# A minibinder against a CBS domain-containing protein from Aliiroseovarius

The surface covered by this binder, on a CBS domain-containing protein from Aliiroseovarius, comprised a helix bearing arginines, leucines and a tyrosine, a short strand, and loops with several acidic residues. The binder was a three-helix protein of 66 residues.

Target sequence: MSQPEVTRVRNAMQPDPRVVDGLSSTRKALEIMEETGVDALVIGKRDDADEYGLITIGMIGRDVISRNRNPNRVSIYEIMEKPTLTVSAAMQARYAIRLLTRLEATHALVTEMDLVVGYVTLRDLTLAEFRDQFPKE

Starting binder sequence: MSKDRFASYEEALAEFIDLALAIQEGGGNDETEDRLDRHLERLARSGLKFTPFELYVEYRKWLREN

A model of the two together, with the target as the first chain:
Amino acid sequence: MSQPEVTRVRNAMQPDPRVVDGLSSTRKALEIMEETGVDALVIGKRDDADEYGLITIGMIGRDVISRNRNPNRVSIYEIMEKPTLTVSAAMQARYAIRLLTRLEATHALVTEMDLVVGYVTLRDLTLAEFRDQFPKE
Amino acid sequence: MSKDRFASYEEALAEFIDLALAIQEGGGNDETEDRLDRHLERLARSGLKFTPFELYVEYRKWLREN
Repeated sequence: MSQPEVTRVRNAMQPDPRVVDGLSSTRKALEIMEETGVDALVIGKRDDADEYGLITIGMIGRDVISRNRNPNRVSIYEIMEKPTLTVSAAMQARYAIRLLTRLEATHALVTEMDLVVGYVTLRDLTLAEFRDQFPKE
Repeated sequence: MSKDRFASYEEALAEFIDLALAIQEGGGNDETEDRLDRHLERLARSGLKFTPFELYVEYRKWLREN
């Protein structure tokens, strides 16, 4: 018979993340985030030996805005997180929550077969587990 | 008391690598997550000056080299 489905990272992720060039400005990153509603962007790998990068709106706030730097003059690569935390799309959401928490991360990139397919936040993972464990009647 | 210390940075990193592989390659489970929790708590008490994320960065470097 049917089993209860376990909430997995893919069920909570923001799929199809925006990929940006690390040489683009943090102003450009903010414009994309504002236009699309996402709070994170991916910097892609140059080859199989490279790492993905991550830039979040919080990092721009911390490293650019709060320091009175001009986002037109600060490039994404100067503040991006590379390497960044990745989690498998198949990972159970509860284990991803534990991992993010222990690494003090708010975001992680989601991978399938070494390709980024989305990103997750601790907020979205938490809400997905909440809905799964404590559904409305 | 002395059981809360690592003999070296390499010892601390090696155990972290094993746990990170188990979680990220195997998808995680309660036992390996609990072991990671204990390892990071031990690291915090050890006097070594590494954050958990810095160990993650070293793990990624190890993956590229191995």

At the start, acidic side chains on the binder's second helix faced the target's Arg94, Tyr95, Arg98 and Arg102. The third helix ran past the target's strand to its Glu81, Pro83 and Glu51, and the first helix reached its Thr86 and Leu103.

No affinity measurements underlie this account: structures and outcomes alike were computed predictions. Each mutant was made from the best design so far and compared with it, and its mutations were kept only if predicted binding improved.

1. Here N29D, E33D and L36I were examined. Predicted binding was diminished. The binder's Asp33 formed a salt bridge with target Arg98 but no longer lay against it as glutamate had, and Ile36 lost the leucine's faint contact with target Leu99. Packing also loosened at the target's Tyr95, Arg102 and Leu103, which may have outweighed the new charge pair.

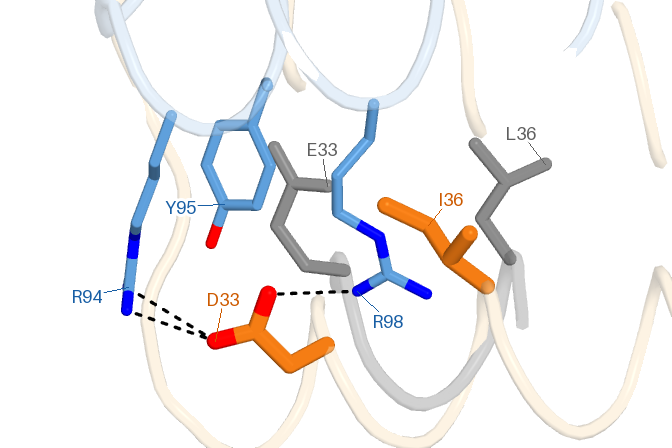
E33D and L36I are shown near target Arg94, Tyr95 and Arg98, with the old binder laid onto the new pose, old side chains gray, new ones orange and target residues blue. Each close-up shows one of several predicted models, with close polar atoms joined by dashes; some don't hold up in repeat predictions, and the text doesn't count them.

2. The I23Y, L40V, E41K mutant was compared with the best design so far, and its predicted binding was worse. Lysine at binder position 41 gave up the glutamate's salt bridge to target Arg102, although Val40 still rested on that arginine. The binder's Tyr23 only grazed target Met91, and a hydrogen bond to target Thr86 and a salt bridge to target Arg98 disappeared elsewhere. These polar losses plausibly contributed.

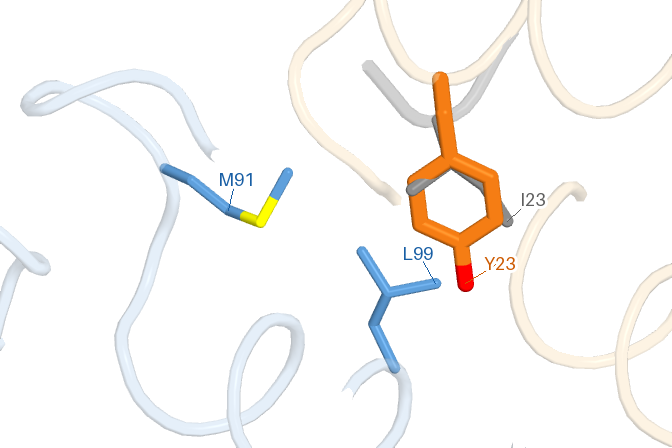
I23Y is shown beside target Met91 and Leu99.

3. N29W, L40Q and Y56R were evaluated together, and the prediction was strongly unfavorable. No reliable binding arrangement emerged. The binder's Tyr56 had hydrogen-bonded to the backbone of target Thr84 and Thr86 while lying against Leu85 and Leu103. Arginine probably suited that leucine surface poorly, though its effect was not isolated.

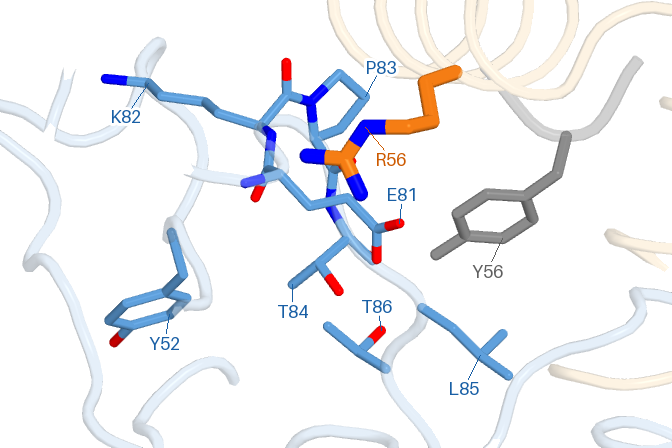
Y56R is laid onto the earlier pose, near the target stretch from Glu81 to Thr86.

4. Here F16L, E33R and L36F were examined. Modelled binding was greatly diminished, and the binder could not be placed with confidence. Its Phe16 had touched target Leu103, and its Glu33 had lain against target Tyr95 and Arg98. Repulsion between the new arginine and Arg98 was one possible cause, and crowding by the binder's Phe36 another.

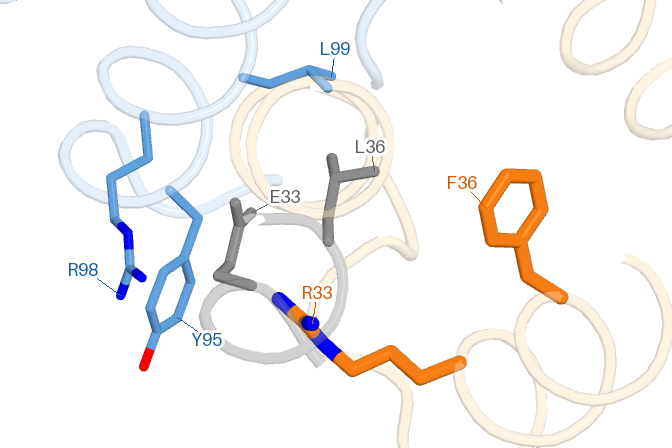
E33R and L36F are laid onto the earlier pose beside target Tyr95, Arg98 and Leu99.

5. The Q24F, G28A mutant was set against the best design so far, and its binding was predicted to be better. On the binder's first helix, Phe24 traded the glutamine's hydrogen bond to the target Thr86 backbone for packing against target Leu85 and Leu99. In the following loop, Ala28 settled on target Tyr95, which glycine had scarcely reached. Burial of nonpolar surface likely explained the gain, though neither mutation was tried alone. Both were carried forward.

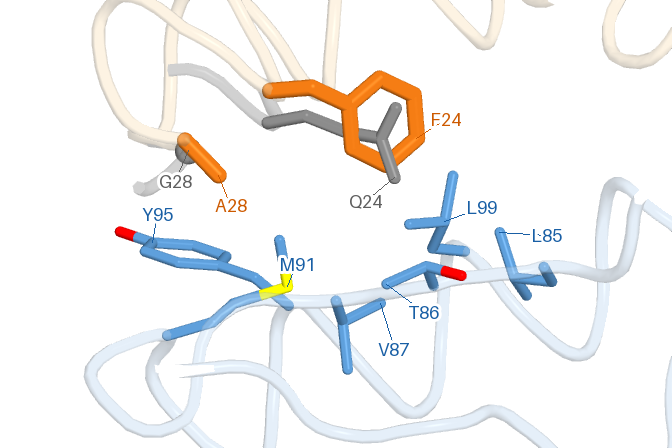
Q24F and G28A are shown with target Leu85, Thr86, Tyr95 and Leu99.

6. E33M was evaluated, and the predicted effect was favorable. On the binder's second helix, methionine gave up a salt bridge to target Arg98, kept the packing against Tyr95 and Arg98, and also reached target Leu99. Despite the nearby charge, this site appeared to reward a flexible nonpolar chain more than an ion pair. The mutation was kept.

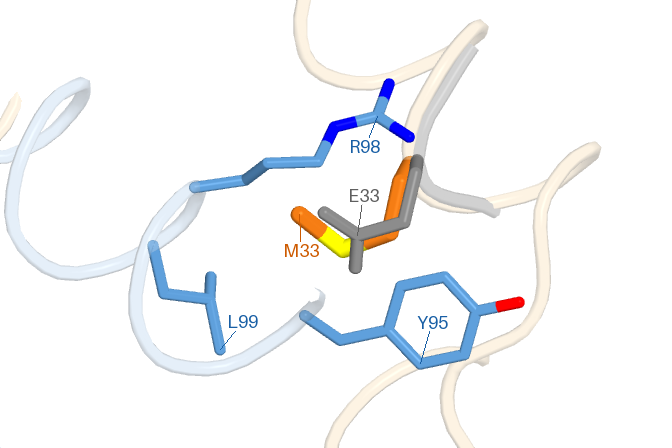
E33M is shown among target Tyr95, Arg98 and Leu99.

7. Here D30I, M33Q and D37Y were examined. Predicted binding fell sharply, and no dependable complex was obtained. The binder's Asp30 had bonded to target Arg94 and Tyr95, and its Asp37 to target Arg98 and Arg102. Removing both acids while making position 33 polar presumably cost the second helix both charge pairing and hydrophobic contact.

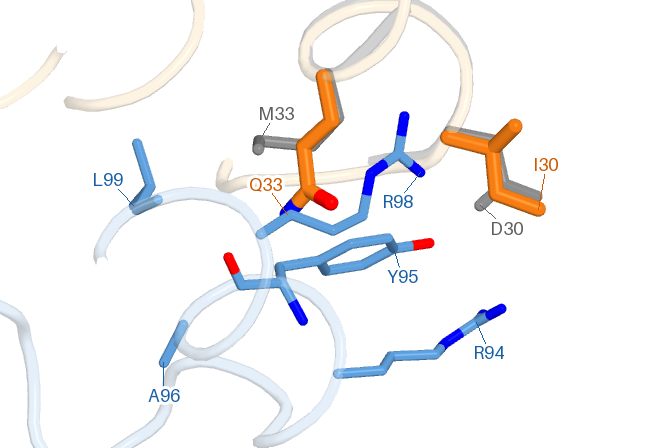
M33Q and D30I are laid onto the earlier pose near target Arg94, Tyr95, Arg98 and Leu99.

8. The I23Y, F53T mutant was weighed against the best design so far, and its computed binding was far worse. The binder's Tyr23 retained contact with target Leu99 and added Met91, but its Met33 lost Leu99. On the third helix, Thr53 lacked the phenylalanine's packing against target Glu81. Either added bulk at 23 or lost bulk at 53 could have been responsible.

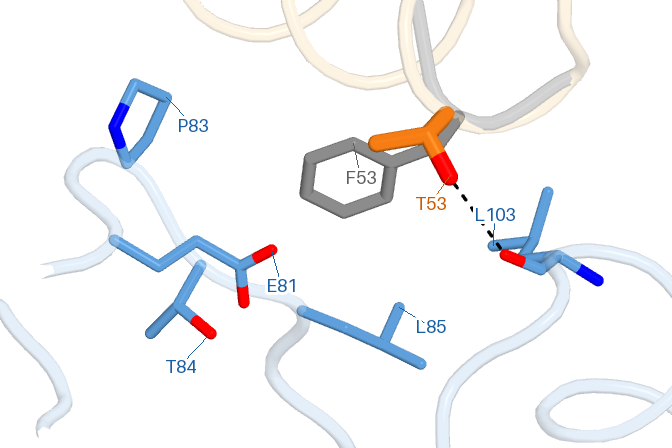
F53T is shown near target Glu81, Pro83 and Leu103.

9. I23V was evaluated, and the prediction was neutral. Valine on the binder's first helix met target Leu99 as isoleucine had, so the extra carbon seemed dispensable. Ile23 stayed.

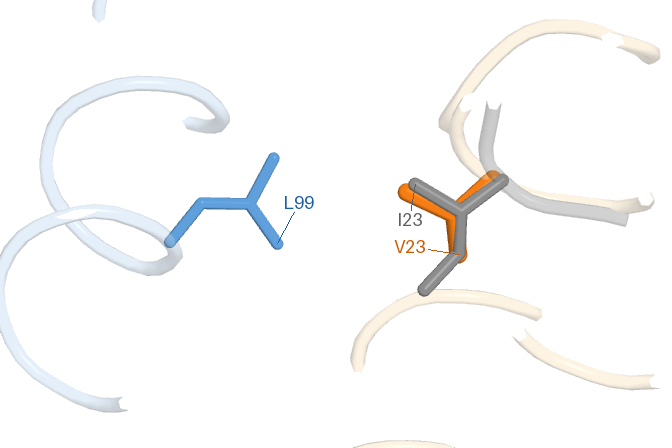
I23V is shown beside target Leu99.

10. Here N29S was examined. Predicted binding was essentially unaffected. Asparagine and serine in this binder loop both merely brushed target Tyr95, leaving little contact to gain or lose.

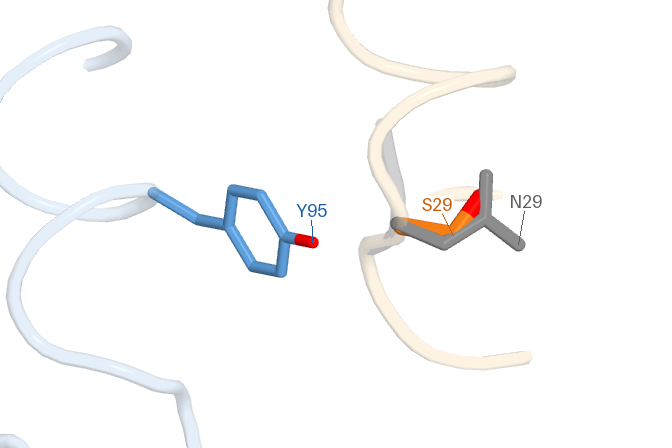
N29S is shown beside target Tyr95.

11. The L48I mutant was compared with the best design so far, and its modelled binding was about equivalent. Neither side chain at this binder loop position made lasting contact with the target.

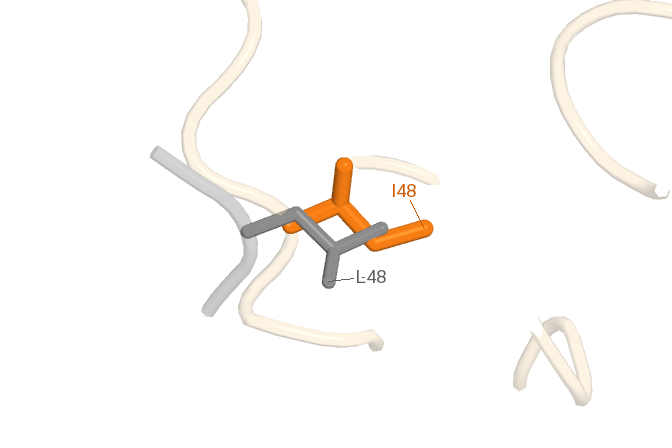
L48I is shown with no target residue close enough to draw.

12. F24Q, N29S and M33D were evaluated, and the prediction was strongly unfavorable. The binder's Gln24 lost target Leu85 and Leu99 without recovering its former hydrogen bond. Asp33 also let go of Leu99, and it paired with target Arg98 while the binder's Asp34 and Asp37 ceased to. Since N29S alone had been neutral, the two polar replacements for hydrophobic residues were the likely cause.

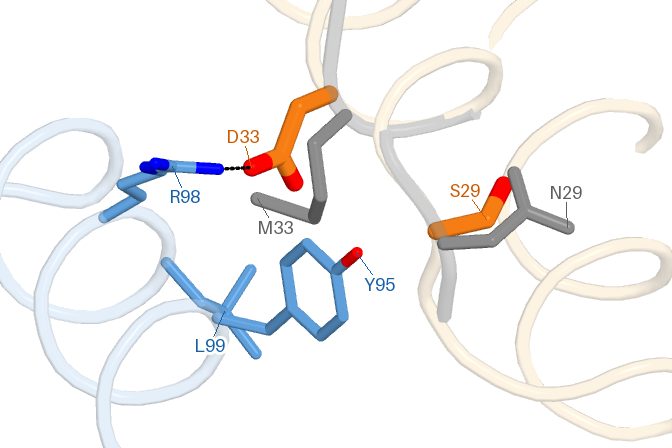
M33D and N29S are shown with target Tyr95, Arg98 and Leu99.

13. Here D34N, F53R and R60G were examined. Computed binding was greatly diminished. The binder's Asn34 held target Arg98 by a hydrogen bond in place of a salt bridge. Gly60 lost the arginine's salt bridge to target Glu51, and both it and the binder's Val57 came away from target Pro83. A new salt bridge from Arg53 to target Glu81 apparently could not compensate.

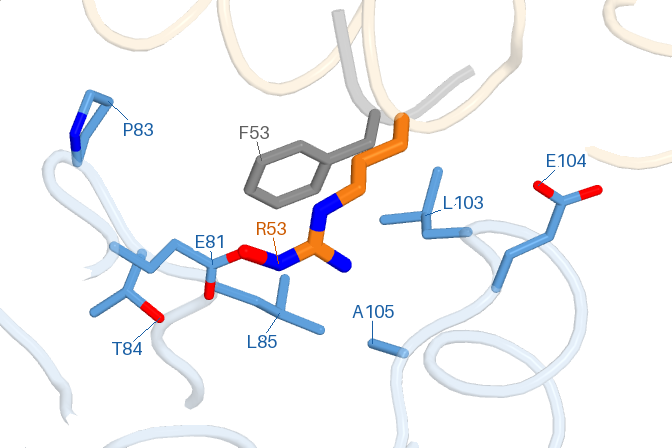
F53R is shown near target Glu81, Pro83, Leu85 and Leu103.

14. The F24L, M33Y, Y56L mutant was set against the best design so far, and its predicted binding was far worse. Its placement on the target was uncertain. The three replaced binder residues had together covered target Leu85, Tyr95, Leu99 and Leu103. Their replacements were also largely hydrophobic, which suggested that size and shape mattered too, and leucine could not supply Tyr56's hydrogen bond to target Thr86.

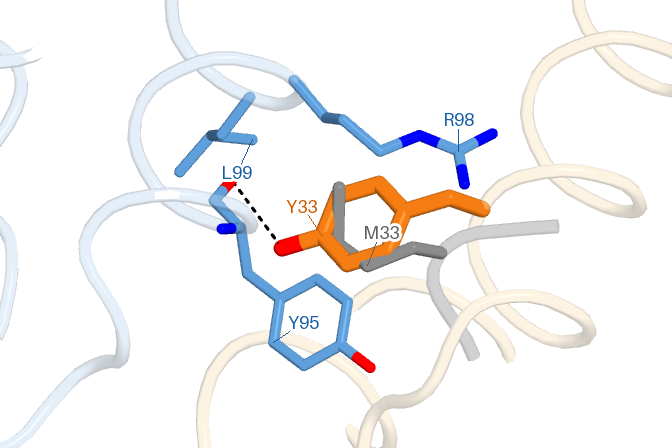
M33Y is shown with target Tyr95, Arg98 and Leu99.

15. F53M was evaluated, and the predicted effect was neutral. The binder's methionine left target Glu81 and made only glancing contact with target Leu85, Leu103 and Ala105. An aromatic ring against Glu81 therefore seemed unnecessary, although Phe53 was retained.

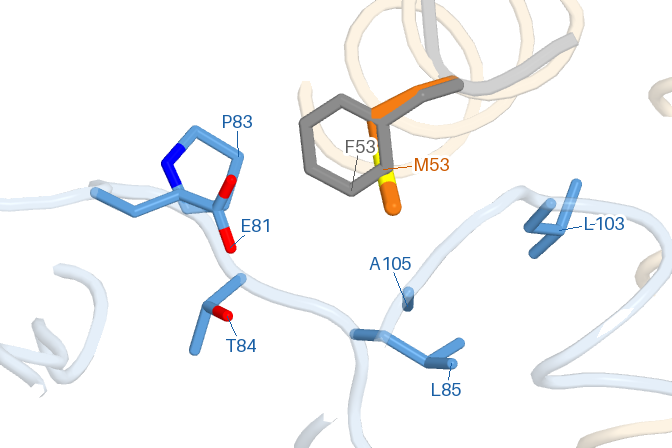
F53M is shown near target Glu81, Leu85, Leu103 and Ala105.

16. Here L40M was examined. Predicted binding was little changed. Methionine on the binder's second helix lay against target Arg102 as leucine had. The binder's Phe16 gained contact with target Leu103, its Glu41 paired with Arg102, and its Leu36 replaced Met33 on target Leu99, all without evident net benefit.

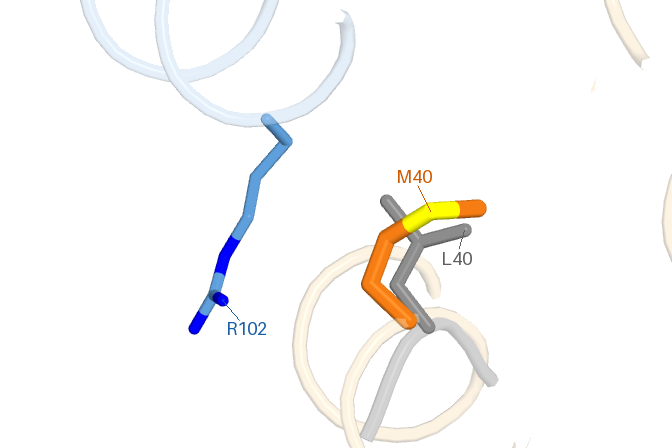
L40M is shown beside target Arg102.

17. The N29M, F53A, R60H mutant was weighed against the best design so far, and its modelled binding was far worse. The binder's His60 stayed on target Pro83 but offered target Glu51 a hydrogen bond instead of a salt bridge. Ala53 lost target Glu81, while Met29 remained at the fringe of target Tyr95. The two third-helix mutations were thus the likelier causes.

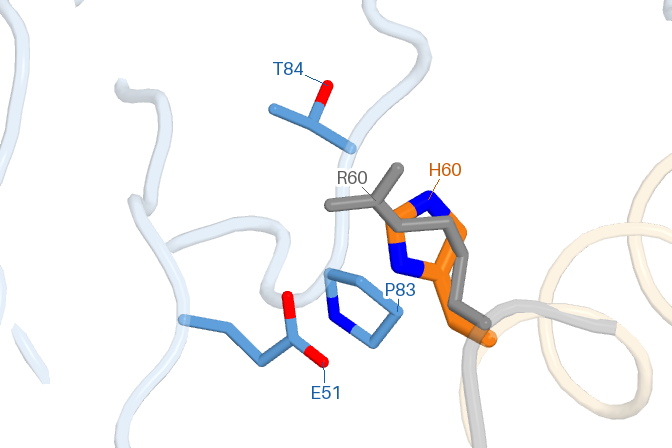
R60H is shown with target Glu51, Pro83 and Thr84.

18. L40A was evaluated, and the prediction was neutral. Alanine hardly reached target Arg102, while the binder's Phe16 gained target Leu103 and its Leu36 again replaced Met33 on target Leu99. A large side chain at binder position 40 appeared to be optional.

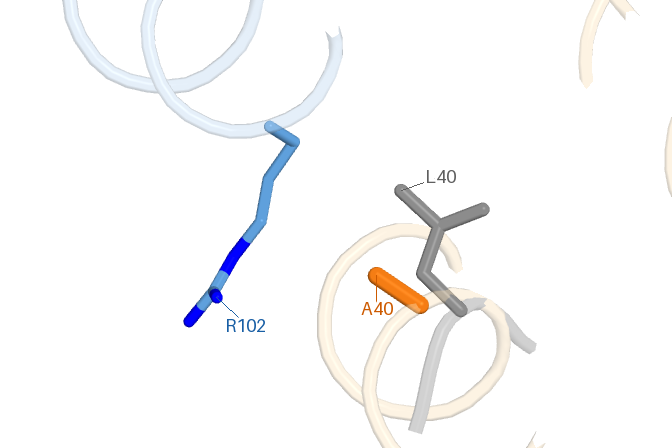
L40A is shown beside target Arg102.

19. Here M33L, L40V and F50T were examined. Predicted binding was enhanced, and all three were kept. The binder's Leu33 preserved the packing on target Tyr95, Arg98 and Leu99, Val40 stayed on target Arg102, and binder loop position 50 had no stable target contact before or after. The binder's Leu36 now joined Leu33 on Leu99, perhaps making a snugger cluster, but the contacts did not reveal which mutation helped.

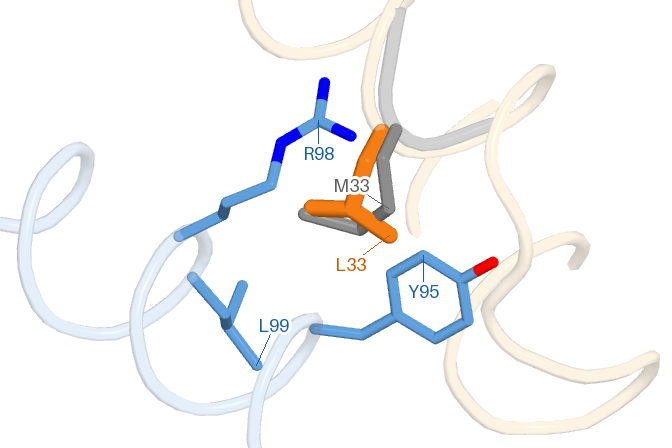
M33L is shown among target Tyr95, Arg98 and Leu99.

Mutant 19 was the best design overall. It differed from the start by Q24F, G28A, E33L, L40V and F50T, was predicted to bind far better, and had a confidently modelled interface.

Final binder sequence: MSKDRFASYEEALAEFIDLALAIFEGGANDETLDRLDRHVERLARSGLKTTPFELYVEYRKWLREN

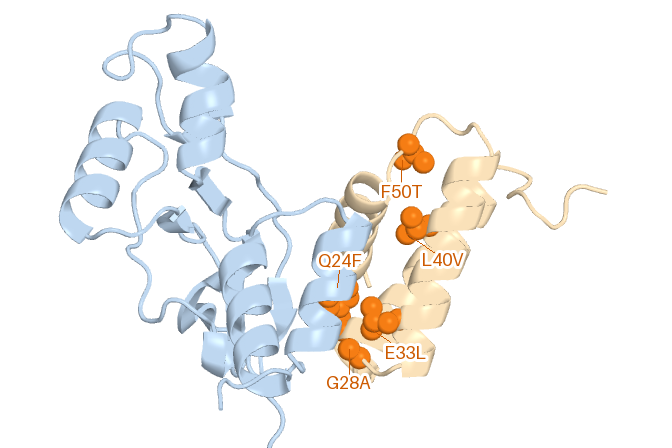
The final complex is shown with the target pale blue, the binder pale orange and the side chains that differ from the start as orange spheres.

The predictions favored a hydrophobic center over the target's Leu85, Tyr95 and Leu99. On the binder this meant phenylalanine at 24 together with alanine at 28, and a medium-sized nonpolar chain, methionine or leucine, at 33, supported by Leu36. The binder's Tyr56 extended the patch to target Leu103 and hydrogen-bonded to the target's strand backbone. Around this center the favored designs kept complementary charges, with the binder's Asp30, Asp34 and Asp37 facing the target's helical arginines and its Arg60 facing target Glu51.

Binder position 40 tolerated nonpolar chains of several sizes, and valine at 23, serine at 29, isoleucine at 48 and methionine at 53 made little predicted difference. The predictions disfavored polar residues at 24 and 33, tyrosine at 23 or 33, small or basic residues at 53, removal of the second helix's arginine-pairing aspartates, and replacement of Tyr56 or Arg60. Most of these cautions came from mutants carrying several mutations, so they applied more firmly to the combinations than to any one residue.